Biochemist: The target is L-rhamnose mutarotase from Pseudomonadota: MKTFVRILDLKDDDRLIEEYKRHHKAVWPQVIQSLRKTGVIDMNIYAFGNRLVMLLATEDEYQPEDAFQQYLSFDPACVEWEEKMGQYQQPVPGAPPGAKWVSMECCFSLSDYQ

The starting antibody Fv is: VH: QVQLVQSGAEVKKPGSSVKVSCKASGGSSFGGLFIISWVRQAPGQGLEWMGGILPILDVKNYAQKFQGRVTITADESTSTAYMELSSLRSEDTAVYYCARHEFGGWMDVWGQGTTVTVSS VL: DIQMTQSPSSVSTSVGDRVTITCRASQDILIFLAWYQQKPGKAPKLLIYDASKLQSGVPSRFSGSGSGTDFTLTISTLQPEDFATYYCQQKYDLPPTFGGGTKVDIK

Structural biologist: All structures and binding effects here are computed, not measured.

Biochemist: I'll number each chain sequentially, marking heavy and light chains HC and LC and leaving target residues unmarked. HC L54 touches V79, and LC D28 pairs with R15. Do HC L54W and LC D28E undermine what the starting design does well?

Structural biologist: Yes, predicted binding weakens. The salt bridge survives, and tryptophan adds Q69 and L72, but HC L57 loses L72, suggesting crowding. The start remains our reference, the best design so far.

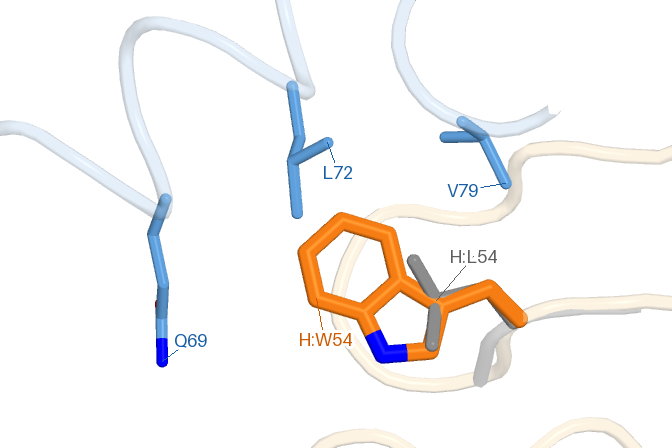
HC L54W, old side chain gray and new orange, with target Q69, L72 and V79 in blue. Each close-up shows one of several predicted models, with close polar atoms joined by dashes; the text follows the consensus of the predictions, so the two can differ.

Biochemist: HC I35 touches E83, HC I56 grazes Q69, and LC K91 bonds with E83 and Q87. Would HC I35N, HC I56R and LC K91N help or hurt?

Structural biologist: Hurt badly, in the prediction. No reliable pose emerges, so losing the E83 salt bridge is only a possible cause.

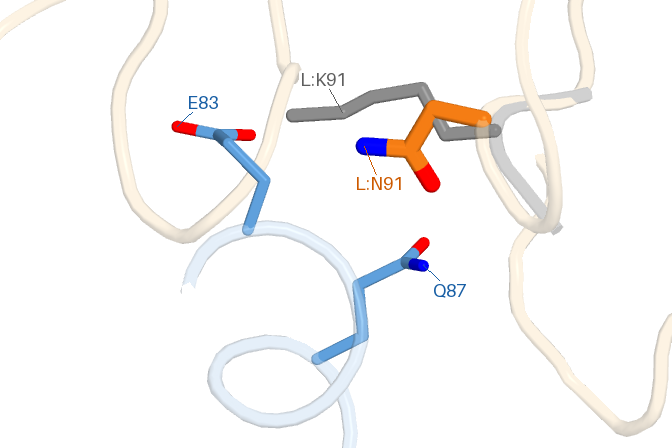
LC K91N overlaid on the earlier pose, with E83 and Q87.

Biochemist: HC F103 contacts F68, L72, V79, E82 and E83; LC F32 contacts L16, Q87 and Y88; LC L94 touches E80. With HC F103R, LC F32T and LC L94K, does the binder hold on differently?

Structural biologist: Yes, its predicted hold is far weaker, and its placement uncertain. Replacing three hydrophobic side chains with polar ones probably sacrifices packing.

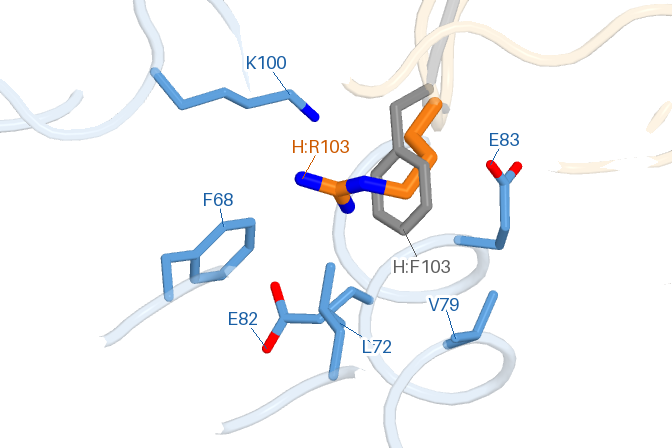
HC F103R with F68, L72, V79, E82, E83 and K100.

Biochemist: LC L30 lies against L16, E19 and Y88. How would LC L30F, with HC F103W and LC F32M, change engagement?

Structural biologist: It weakens modelled engagement. Tryptophan bonds to the E82 backbone but leaves F68, L72 and V79. LC F30 adds R15, while LC M32 loses L16. The hydrophobic losses may outweigh the gains.

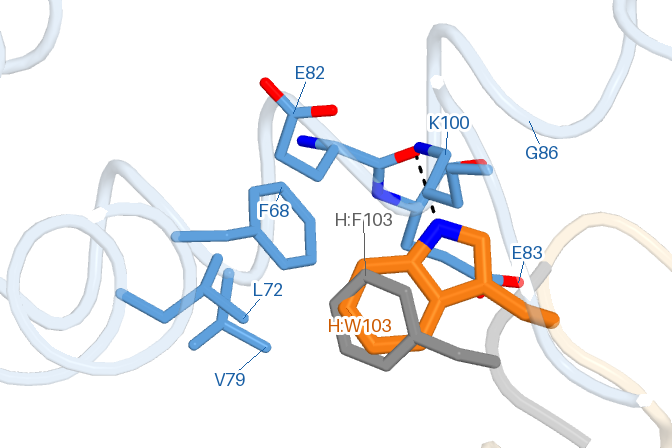
HC F103W with F68, L72, V79, E82, E83, G86 and K100.

Biochemist: HC H101 only brushes E83. Does HC H101K, alongside HC I35T and HC F103H, undermine the reference?

Structural biologist: Yes, computed binding falls. Lysine forms a salt bridge with E83, but threonine loses that residue, and histidine keeps only E82 and E83. Uncovering the patch around F68 may contribute.

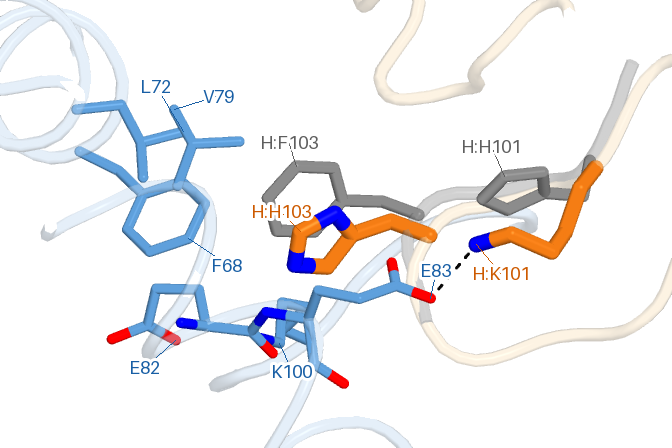
HC F103H and HC H101K with F68, L72, V79, E82, E83 and K100.

Biochemist: Would HC F103N and LC L30A, at the contacts with F68 and L16, help or hurt?

Structural biologist: They're predicted to hurt. Asparagine hydrogen-bonds to E83, K100 and the E82 backbone, while alanine scarcely reaches the target. Polar bonds apparently don't repay the lost packing.

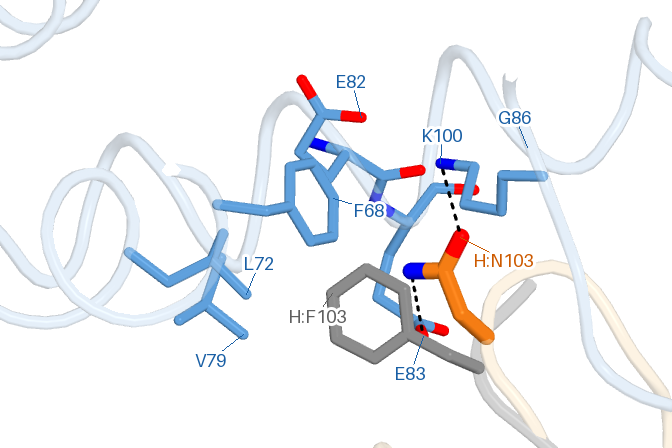
HC F103N with F68, L72, V79, E82, E83, G86 and K100.

Biochemist: HC L57 rests on Q69 and L72, and LC Y92 makes a backbone hydrogen bond with K84. If we swap in HC L57F and LC Y92N, does the hold change?

Structural biologist: Yes, the modelled hold loosens. Those contacts persist and phenylalanine adds S73, so the contacts don't explain it.

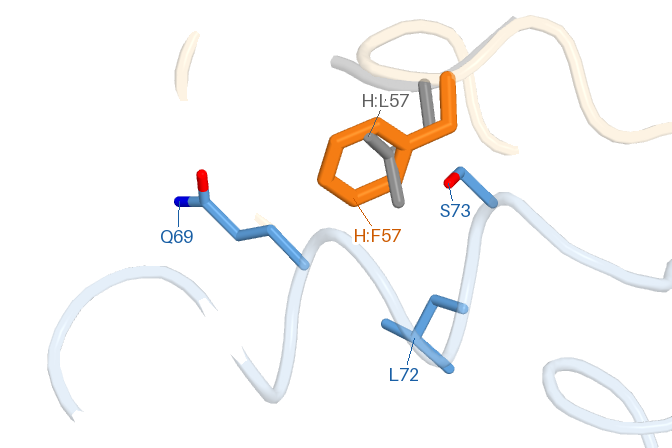
HC L57F with Q69, L72 and S73.

Biochemist: HC G104 bonds to E83 through its backbone. How would HC G104A, with HC H101K and HC F103L in the same loop, change engagement?

Structural biologist: It strengthens predicted engagement, and this variant becomes the reference. Lysine pairs with E83, leucine retains F68 and E83, and alanine keeps the backbone bond while nestling against E83 and G86. Complementing the acid while still covering F68 may be the benefit, though no substitution is isolated.

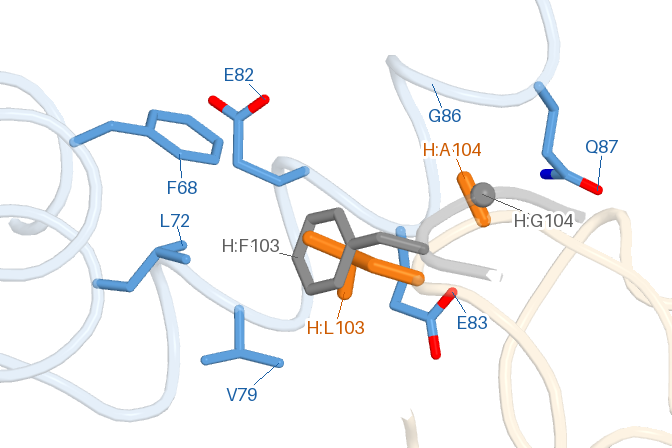
HC F103L and HC G104A with F68, L72, V79, E82, E83, G86 and Q87.

Biochemist: HC F34 has no lasting contact, and HC I56 grazes Q69. Do HC F34K, HC I56V and the reversal HC A104G undermine that gain?

Structural biologist: Yes, expected binding drops. Valine settles against Q69, but glycine gives up the packing on E83 and G86. The missing methyl is a plausible cause.

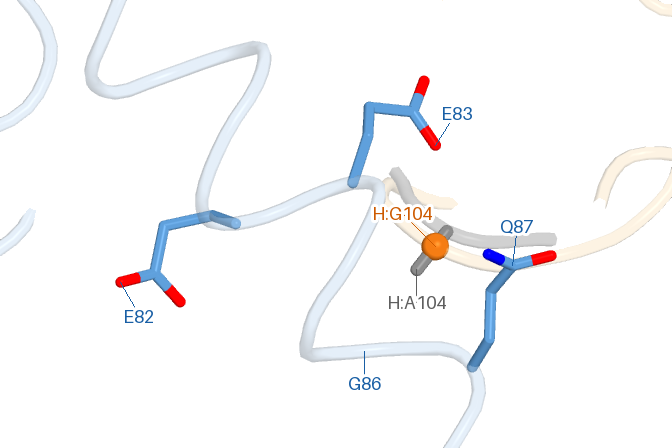
HC A104G with E82, E83, G86 and Q87.

Biochemist: HC L54 covers V79, HC L103 covers F68 and E83, and LC F32 covers L16, Q87 and Y88. Would HC L54N, HC L103Y and LC F32Y help or hurt?

Structural biologist: Hurt greatly, by the prediction, leaving no trustworthy pose. Polar groups may fit these packed sites poorly, but I can't apportion blame.

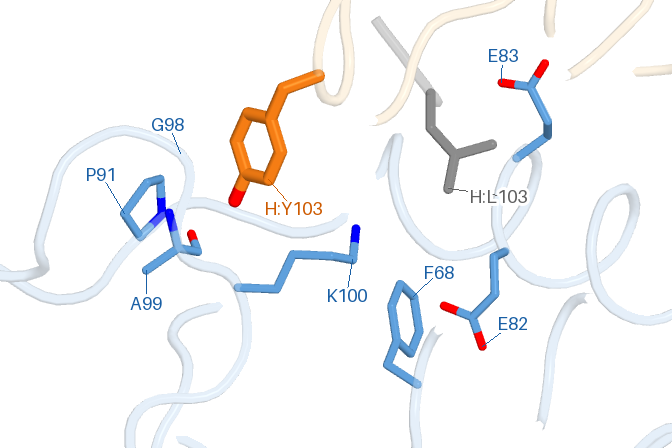
HC L103Y overlaid on the earlier pose, with F68, E82, E83, P91, G98, A99 and K100.

Biochemist: HC I56 skims Q69, and LC L94 leans on E80. Does a variant with HC I56S and LC L94T hold on differently?

Structural biologist: Yes, it's predicted to hold better and becomes the reference. Serine makes no stable contact and threonine only brushes E80, so contacts offer little explanation. Less hydrophobic surface beside polar residues might help.

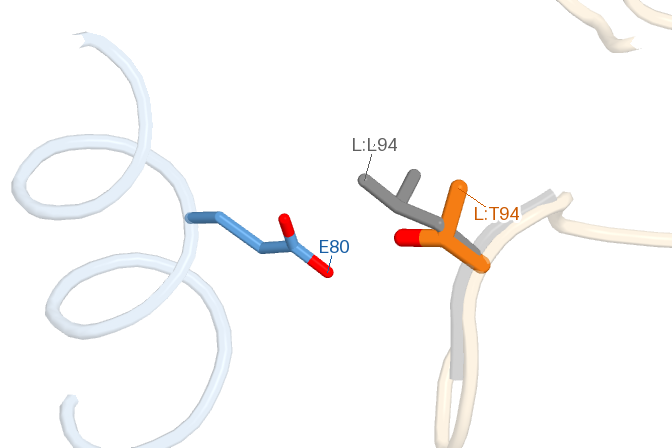
LC L94T with E80.

Biochemist: How would HC F34K, HC P55A and HC K60A change engagement? None of the old residues touches the target consistently.

Structural biologist: They strengthen computed engagement, and all three carry forward. HC A60 grazes P76, and HC L103 gains E82. The effect may be indirect, perhaps through loop shape.

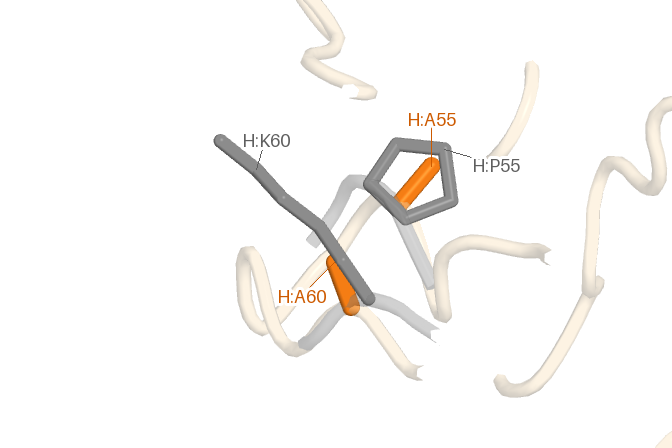
HC K60A and HC P55A, with no target residue near enough to draw.

Biochemist: HC K101 pairs with E83, LC L30 covers L16, E19 and Y88, and LC T94 now hydrogen-bonds to E80. Do HC K101R, LC L30G and LC T94P undermine this reference?

Structural biologist: Yes, severely, in the model. Arginine keeps the salt bridge, but glycine merely brushes R15 and proline leaves E80. Heavy-chain packing on F68, P76 and E83 also suffers, suggesting disruption across the interface.

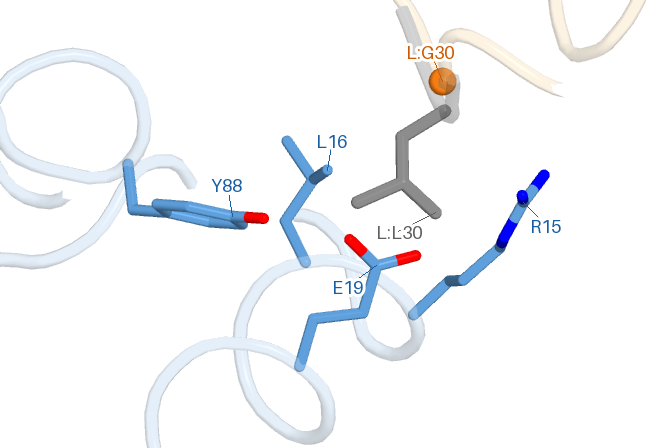
LC L30G with R15, L16, E19 and Y88.

Biochemist: Would HC S29G, HC G31A and HC G105K, all at positions without steady contacts, help or hurt?

Structural biologist: Neither, really: predicted binding is about the same, so the reference stays. Lysine just reaches E83 and the others still make no lasting contact, which may be why.

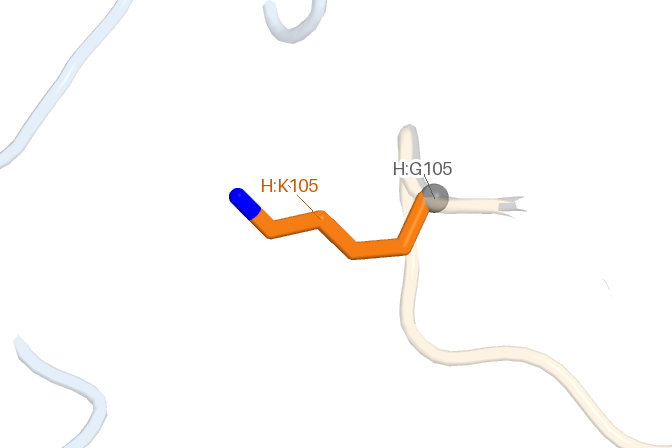
HC G105K, with no target residue near enough to draw.

Biochemist: HC I35 touches E83, HC L57 touches Q69 and L72, and HC N61 grazes P76 and V79. If we swap in HC I35S, HC L57I and HC N61D, does the hold change?

Structural biologist: Yes, the predicted hold weakens. Isoleucine adds S73, but serine and aspartate lose contact, and LC Y92 loses a hydrogen bond to E19. Reduced packing and extra negative charge near an acidic helix could both matter.

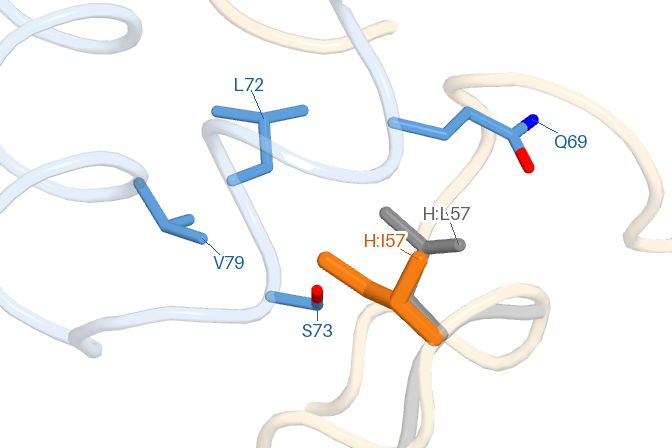
HC L57I with Q69, L72, S73 and V79.

Biochemist: Which design is best overall?

Structural biologist: The one carrying HC F34K, P55A, I56S, K60A, H101K, F103L and G104A, plus LC L94T. It is predicted to bind far better than the start, with a confidently modelled interface: VH: QVQLVQSGAEVKKPGSSVKVSCKASGGSSFGGLKIISWVRQAPGQGLEWMGGILASLDVANYAQKFQGRVTITADESTSTAYMELSSLRSEDTAVYYCARKELAGWMDVWGQGTTVTVSS VL: DIQMTQSPSSVSTSVGDRVTITCRASQDILIFLAWYQQKPGKAPKLLIYDASKLQSGVPSRFSGSGSGTDFTLTISTLQPEDFATYYCQQKYDTPPTFGGGTKVDIK

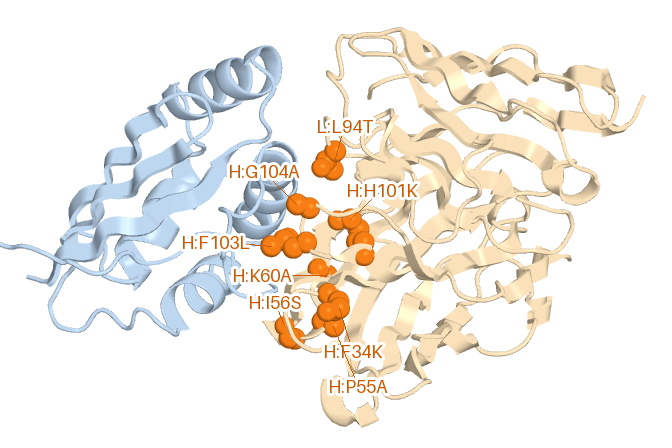
The final complex, target pale blue and binder pale orange, with side chains that differ from the start as orange spheres.

Biochemist: So what does this target want from a binder?

Structural biologist: The predictions favor hydrophobic cover over two patches. HC L33, HC L54, HC L57, HC V59 and HC L103 cover the surface around F68, L72 and V79, while LC L30, LC I31 and LC F32 cover that around L16 and Y88.

They also favor complementary partners for the polar residues: HC K101 for E83, with HC I35 and the small HC A104 packed alongside, LC D50 for K11, LC D93 for K84, and hydrogen bonds from LC K91, LC Y92 and LC T94 to Q87, E19 and E80, respectively.

Substitutions come in groups, so individual preferences are inferences. Still, the predictions argue against polar or larger aromatic residues at HC 103, against shrinking HC I35 or LC L30, and against trading hydrophobic packing for extra hydrogen bonds.